Editing a minibinder against a GNAT family acetyltransferase

The target is an acetyltransferase (GNAT) family protein from the Terrabacteria group.

Target sequence: MVVYIEDKKQKESISSIILADLPDWFGLPDSTAEYIKCSQELPFWAEIENNTAKGFINLKETSSDTAEIYVMGVLKTMHNNGIGKKLFEAFYSYAKEHNYSFIQVKTVQEGHYEEYDRTIQFYKKLGFKELECFPALWDEWNPCQIFIMAIK

Starting binder sequence: MPGEALTPEEREELLRLLREHKRQLGRGVVMFTLQKIDDPNFFGSVDEILERARRKKAEPLVEFLERAKRKRQ

Predicted complex (target, then binder):
Amino acid sequence: MVVYIEDKKQKESISSIILADLPDWFGLPDSTAEYIKCSQELPFWAEIENNTAKGFINLKETSSDTAEIYVMGVLKTMHNNGIGKKLFEAFYSYAKEHNYSFIQVKTVQEGHYEEYDRTIQFYKKLGFKELECFPALWDEWNPCQIFIMAIK
Amino acid sequence: MPGEALTPEEREELLRLLREHKRQLGRGVVMFTLQKIDDPNFFGSVDEILERARRKKAEPLVEFLERAKRKRQ
């Protein structure tokens, strides 16, 4: 069941456990710690099954019109079980209720890393479209592709 | 053990290997290595880089790092 999480310690515990399970995406300790720290201050949903969190998604407002998927993760053993979609549906409903017009997500451009190519296929299946690639936003090793969805 | 940096030639070869094999290595290994590439104590971290490269079966990078490590002892 997807649950809106308000307790900062609970957000920290959930994100810590799940991101530690995903080294292919979150293999840089300082970067991961920053995600955990910032996610405590932001709207946060988790899939809870048998009192155990299986995944989470976190919303960051990037403008009055746009909500961003700041960080999300699903335990690797639980991939392809529809958890990511359920998490996104809660995110989308919240964004619609709060009058955002767009949802965006940033990821590494297709063709650079296999794990991020799989992430892109997930976003495309949700209905995201390519907005623009910014090759220098992060660094030359990680060309930043922004995906966007209009909220209906 | 050794607090040695990469030589300029080793640095350029490492960059070339990272670019050529980044798809196999994955972003995590590439970025971890890049964080260390200009460290004057690069060889203090080399075993951790080797472990990650071996898990990804990136043999050209493993061979390069092992050879560079051997030059120091």

Nothing here is measured in a lab: the structures and the effect of each edit are all computed predictions.

Step 1 is M31I, in the binder's second helix, where the methionine rests against target L28. Compared with the starting sequence, which is the working design for now, the variant ranks lower for predicted binding. It cannot be placed on the target with confidence, so there are no new contacts to inspect. One possibility is that isoleucine, which branches right next to the backbone, fits poorly where a slender, flexible side chain lay. M31 stays.

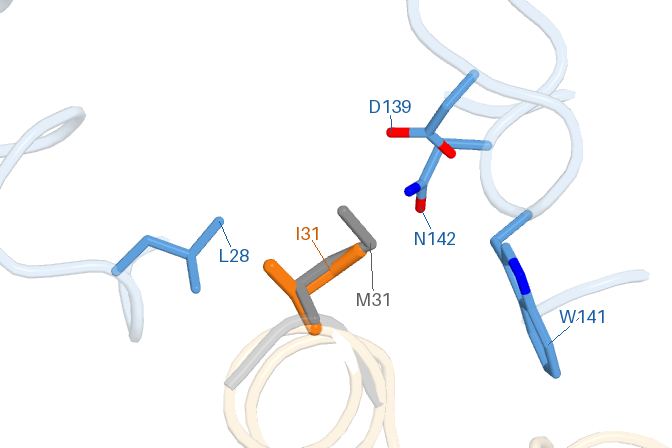
M31I near target L28, D139, W141 and N142, with the old side chain in gray, the new one in orange and target residues in blue. Only one of the repeated predictions is pictured each time, with dashes for its possible hydrogen bonds; the discussion ignores those that don't recur across predictions.

Step 2 is L34I, a turn further along the same helix, where the leucine leans on target W141. With this edit, the binder is predicted to hold the target about as tightly as before. Isoleucine still meets the tryptophan, and binder M31 now reaches it too. Either aliphatic shape seems able to cover this part of the ring. The working design keeps L34.

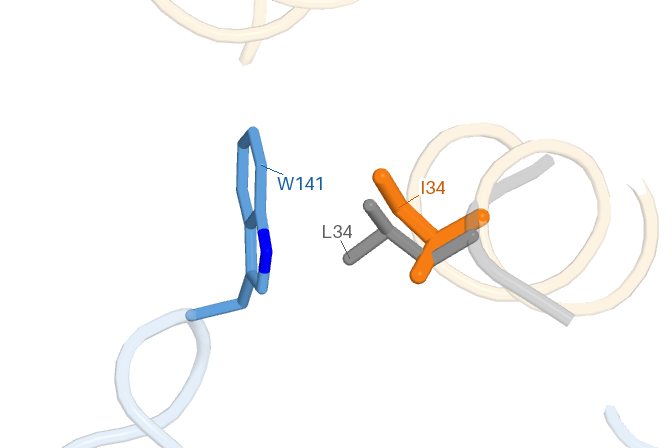
L34I beside target W141.

Step 3 is F32N, also in the second helix, at a phenylalanine that only grazes target L28. The binder carrying F32N roughly matches the working design in predicted binding. Asparagine makes the same marginal contact. Trading a large hydrophobic ring for a small amide is a big chemical change, so the flat result suggests that this side chain contributes little to the interface. The edit is not kept.

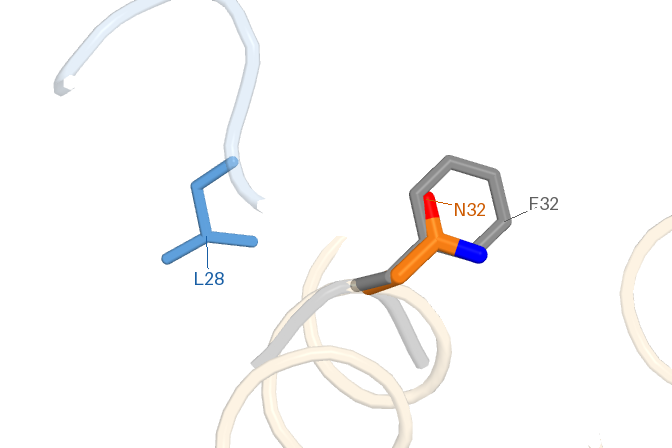
F32N and target L28.

Step 4 is L15Y, in the first helix, where the leucine lies against target W141. This edit is expected to make little difference to binding. Tyrosine keeps the packing and adds hydrogen bonds to target E140 and W141. These may do no more than replace bonds that the same groups would make with water, a common reason why extra polar contacts bring no gain. L15 stays.

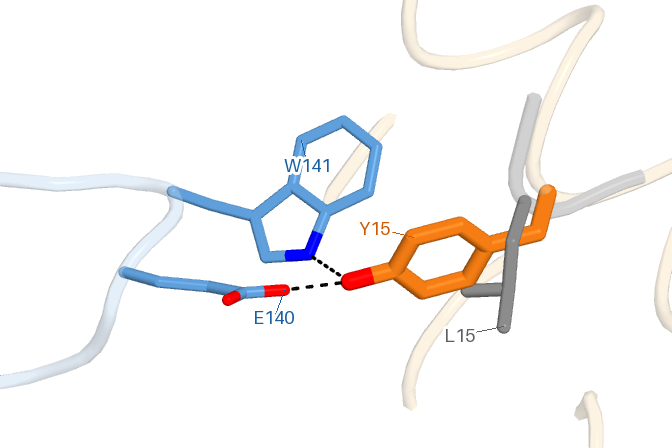
L15Y with target E140 and W141.

Step 5 is R23Y, in the first helix. The arginine hydrogen-bonds to the backbone of target G111, lies along target E114 and forms a salt bridge with target D117. Set against the working design, the variant ranks far higher for predicted binding.

Tyrosine packs across target G111, H112, Y113, E114 and D117. It hydrogen-bonds to that aspartate, and its backbone pairs with the backbone of target E114. Nearby, binder V30 picks up target Y113, while binder K22 loses a hydrogen bond to target H112. The likely explanation is that a broad, rigid ring suits this stretch, where a target loop runs into a helix, and the hydroxyl still offers the aspartate a partner. R23Y joins the working design.

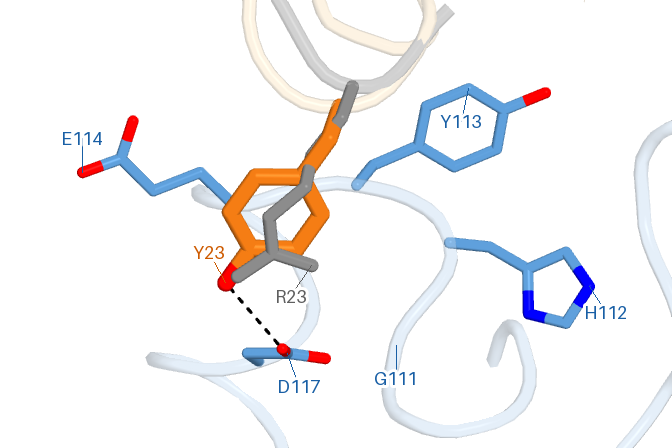
R23Y among target G111, H112, Y113, E114 and D117.

Step 6 is L34Y/Q35I, in the second helix, where L34 contacts target W141 and Q35 contacts target L28. Building in this pair gives what is predicted to be a looser partner for the target. Binder Y34 stays on the tryptophan, but I35 has no lasting target contact. Binder K22 and M31 also come to touch the tryptophan, and L15 leaves it. The larger ring may disturb the packing there, or the glutamine's contact may be missed, but the two effects cannot be separated. Neither edit is kept.

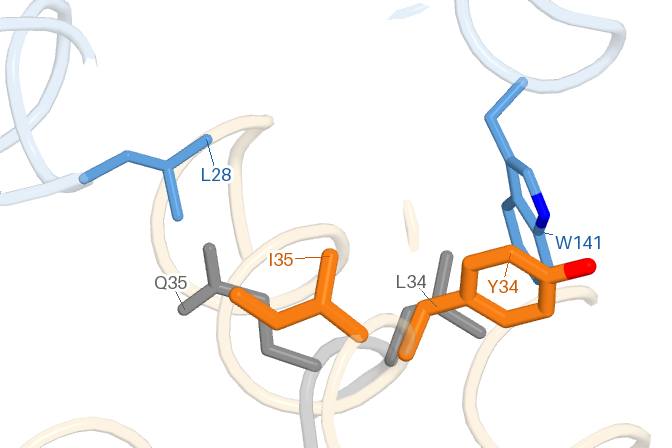
L34Y/Q35I with target L28 and W141.

Step 7 is Y23Q, replacing the tyrosine that spans target G111 through E114 and bonds to target D117. In the prediction, this binder falls far short of the working design. Glutamine hydrogen-bonds to the backbone of target G111 and packs only against target H112. A flexible amide can evidently find a polar partner here, but it probably covers too little surface to stand in for the ring. Y23 stays.

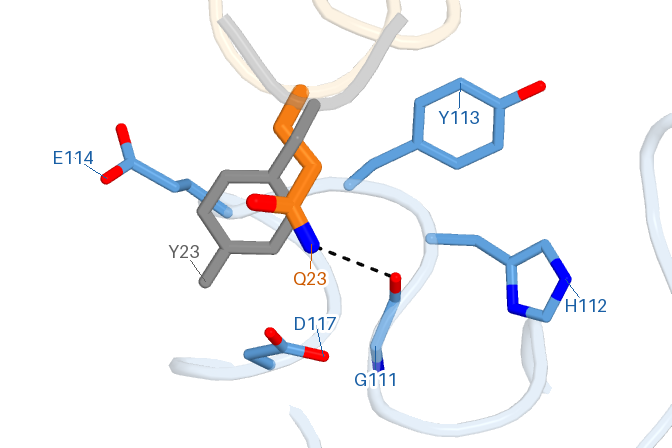
Y23Q alongside target G111, H112, Y113, E114 and D117.

Step 8 is L15F, again at the first-helix leucine that touches target W141. Predicted binding is essentially unaffected. Phenylalanine sits against the same tryptophan. Since leucine, tyrosine and phenylalanine all fare alike, an aromatic ring seems to offer no advantage at this position, and the working design retains L15.

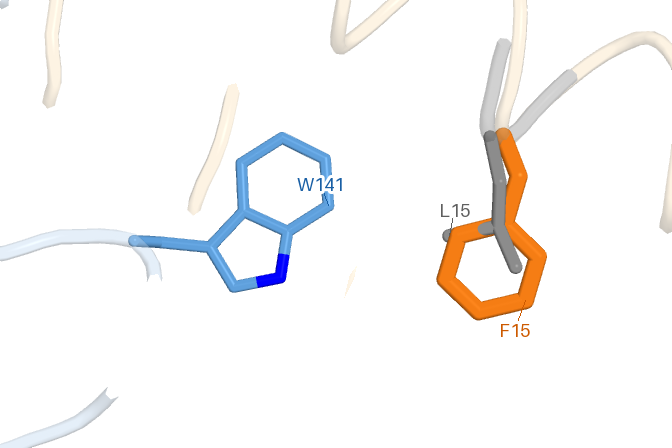
L15F next to target W141.

Step 9 is K22Q, in the first helix, where the lysine now lies against target H112 and Y113 without a hydrogen bond. Next to the working design, the variant ranks higher for computed binding. Glutamine packs against target Y113 and W141, hydrogen-bonding to the former and to the backbone of the latter, while binder L15 loses its packing on the tryptophan. A shorter, neutral amide may settle between two aromatic residues more easily than a charged lysine with no partner. K22Q is carried forward.

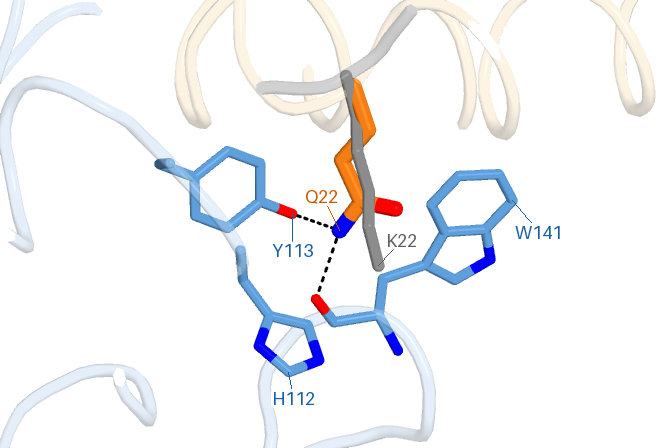
K22Q with target H112, Y113 and W141.

Step 10 is Y23R, which puts the original arginine beside the new Q22, in place of the tyrosine covering target G111 through E114 and D117. The target is expected to find this a far looser partner. No reliable bound arrangement emerges, so the arginine's contacts are unknown. The result suggests that binder Q22 cannot make up for losing the ring. The working design keeps Y23.

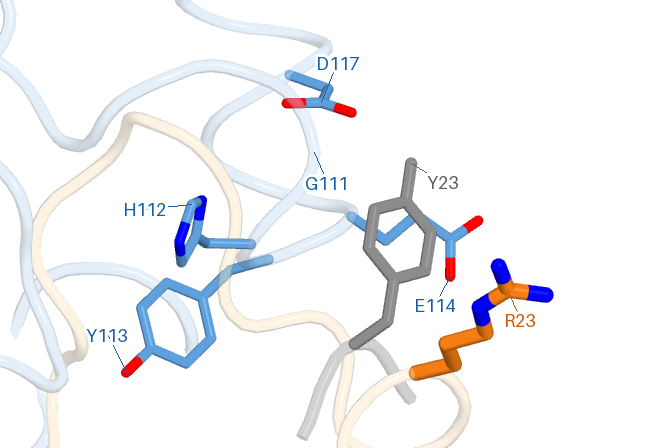
Y23R laid onto the earlier design's pose, with target G111, H112, Y113, E114 and D117.

Step 11 is G28V, in the second helix, where the binder's glycine just brushes target L28. The binder carrying G28V outperforms the working design in modelled binding. Valine nestles against target D24, W25, G27 and L28, all in one loop. It plausibly fills space that glycine left empty and buries some nonpolar surface, and replacing glycine may also make the backbone less flexible. G28V enters the working design.

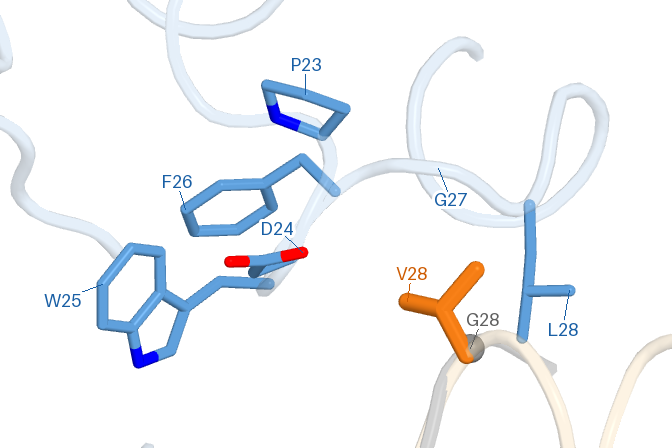
G28V beside target P23, D24, W25, F26, G27 and L28.

Step 12 is R19P/Y23T, both in the first helix. Binder R19 forms a salt bridge with target E140 and rests on target W141, while Y23 covers target G111 through E114 and D117. The pair is predicted to impair binding severely. The variant has no trustworthy placement on the target, so any explanation rests on general chemistry. Proline removes the charge and tends to break a helix, and threonine is much smaller than tyrosine. Either or both could be responsible, and neither is kept.

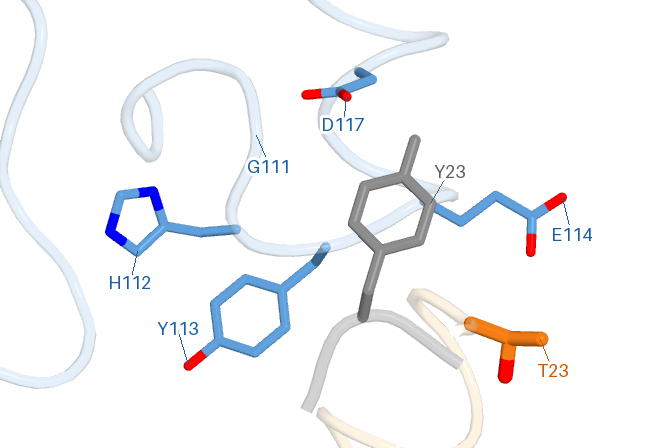
Y23T laid onto the earlier design's pose, with target G111, H112, Y113, E114 and D117.

Step 13 is M31Q, at the second-helix methionine that contacts target L28. Benchmarked against the working design, the variant ranks about equally for predicted binding. Glutamine preserves the contact. It is polar but resembles methionine in length and flexibility, so, taken with the isoleucine result, shape appears to matter more here than hydrophobicity. M31 remains.

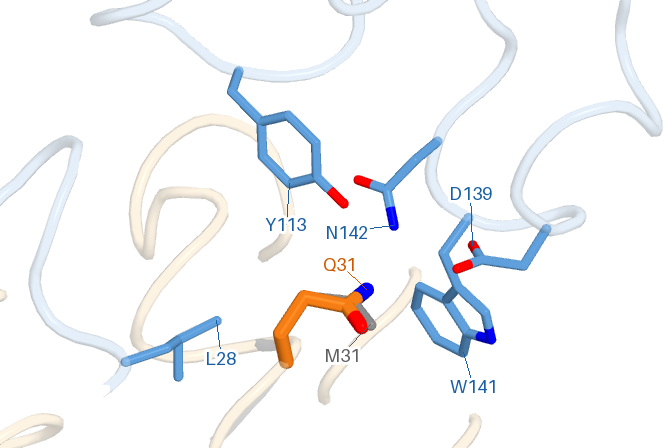
M31Q near target L28, Y113, D139, W141 and N142.

Step 14 is M31W, at the same methionine against target L28. With tryptophan there, the binder is predicted to grip the target less tightly. Binder W31 still touches that leucine, but binder V28 loses its contact with target W25. The bulky indole may keep the helix from seating closely on the loop, which would fit a preference for slim, flexible side chains at position 31. The edit is dropped.

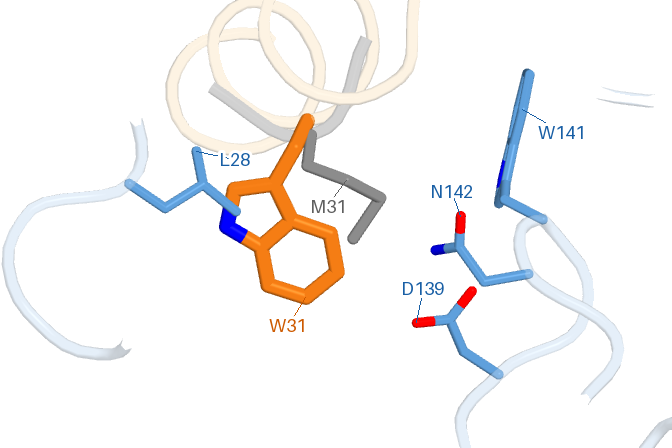
M31W with target L28, D139, W141 and N142.

Step 15 is Q24K/A58V. Binder Q24 is in the first helix and A58 is in a loop, and neither is in regular contact with the target. The binder with both edits beats the working design in predicted binding. Neither new residue makes a steady target contact, and binder Q22 actually loses its hydrogen bonds to target Y113 and the backbone of target W141. The contacts do not explain the gain, and it cannot be assigned to one edit. Both are carried forward.

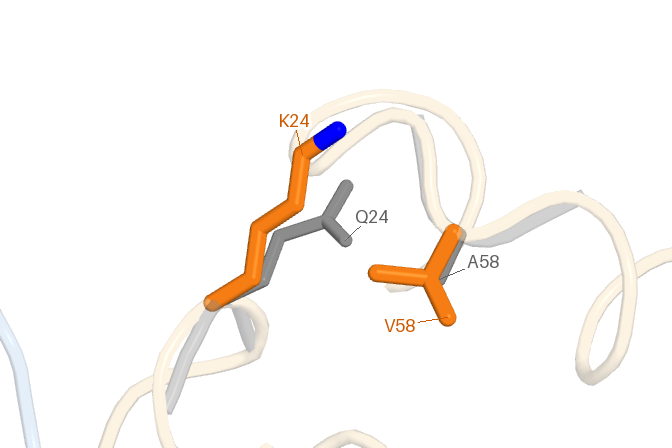
Q24K/A58V, with no target residue close enough to be drawn.

Step 16 is Y23N, at the tyrosine that still covers target G111 through E114 and bonds to target D117. The edit is expected to weaken binding. Asparagine makes backbone-to-backbone hydrogen bonds with target H112 and E114, but packs only against the glutamate. As with glutamine, the likely cost is less surface covered, along with the lost bond to target D117. Y23 stays.

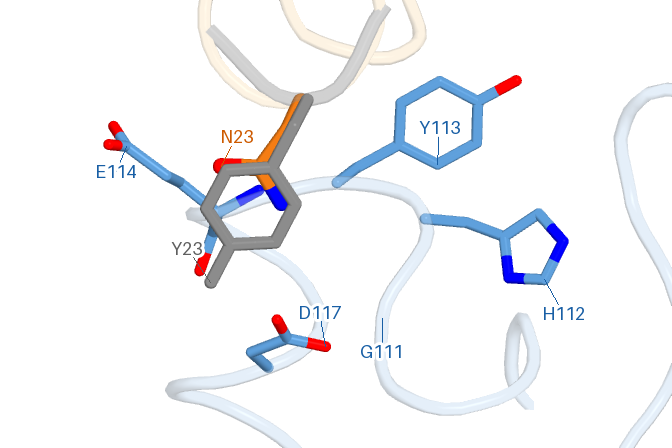
Y23N among target G111, H112, Y113, E114 and D117.

Step 17 is L15A/R27N. Binder L15, in the first helix, now hardly reaches target W141. Binder R27, in the second, lies against target Y113, Y116 and N142, hydrogen-bonds to that asparagine and uses its backbone to bond to target E115. Relative to the working design, the variant ranks lower for predicted binding.

Binder A15 remains marginal, and N27 keeps both hydrogen bonds and both tyrosine contacts but no longer packs against target N142. Losing arginine's reach is a plausible cause, though shrinking the leucine could also affect the binder's own packing, and neither edit is tested alone. Both are discarded.

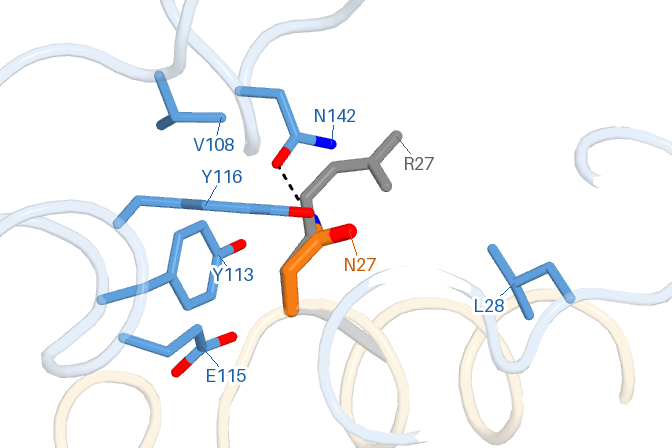
R27N with target L28, V108, Y113, E115, Y116 and N142.

Step 18 is Y23R again, now in a binder that also has V28, K24 and V58, with the tyrosine still lying across target G111 through E114 and D117. The target is predicted to find this variant a looser partner. This time the arginine can be placed. It packs against target G111, H112 and E114, hydrogen-bonds to the glycine's backbone, keeps the backbone pairing with the glutamate and forms a salt bridge with target D117. It lacks the packing on target Y113 and D117, which suggests that the ring's fit is worth more than the charge pair. Y23 is retained.

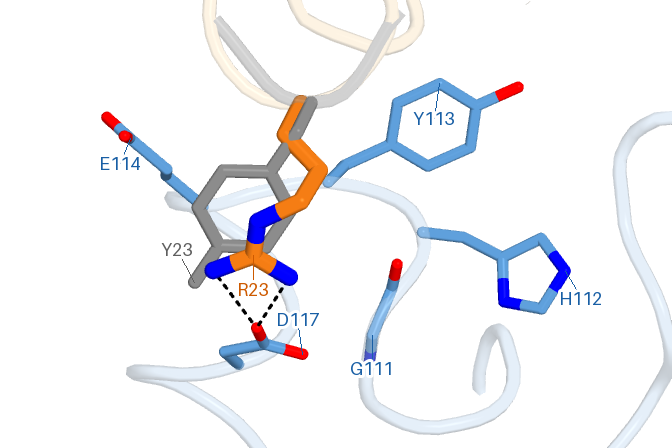
Y23R beside target G111, H112, Y113, E114 and D117.

The best design overall is the one from step 15, carrying K22Q/R23Y/Q24K/G28V/A58V. Its predicted binding ranks far above that of the start, and its interface is modelled with confidence.

Final binder sequence: MPGEALTPEEREELLRLLREHQYKLGRVVVMFTLQKIDDPNFFGSVDEILERARRKKVEPLVEFLERAKRKRQ

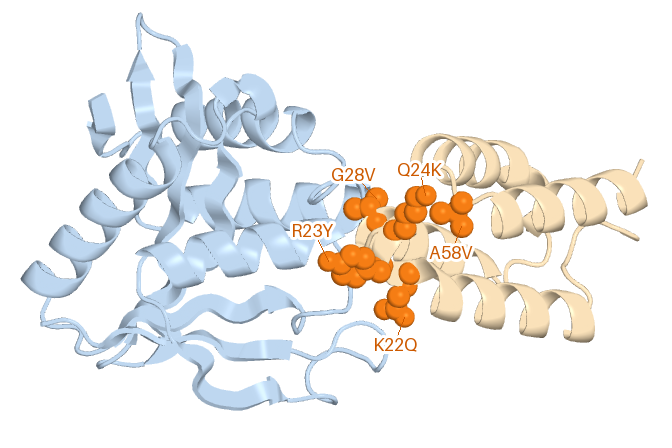
The whole final complex, with the target in pale blue, the binder in pale orange and the side chains that differ from the start as orange spheres.

Against this target, the predictions most clearly favor tyrosine at binder position 23, covering target G111 through E114 and hydrogen-bonding to target D117. They prefer neutral glutamine to lysine at binder position 22, between target Y113 and W141, and a small hydrophobic valine to glycine at binder position 28, against the target loop from D24 to L28. At binder position 31 they accept a slim, flexible methionine or glutamine. Binder K24 and V58 are favored as a pair, for no reason visible in the contacts.

The rest of the modelled interface surrounds target W141 with aliphatic side chains from binder L18, V30 and L34, with isoleucine also accepted at 34. Binder R27 lies along target Y113, Y116 and N142, and salt bridges join binder R19 to target E140 and binder K56 to target D24. Apart from L34, none of these is edited alone, so their individual worth is uncertain.

The predictions argue against arginine or an amide at binder position 23, and against isoleucine or tryptophan at 31. They also disfavor L34Y/Q35I, R19P/Y23T and L15A/R27N as combinations, and show little to gain from an aromatic ring at binder position 15 or asparagine at 32.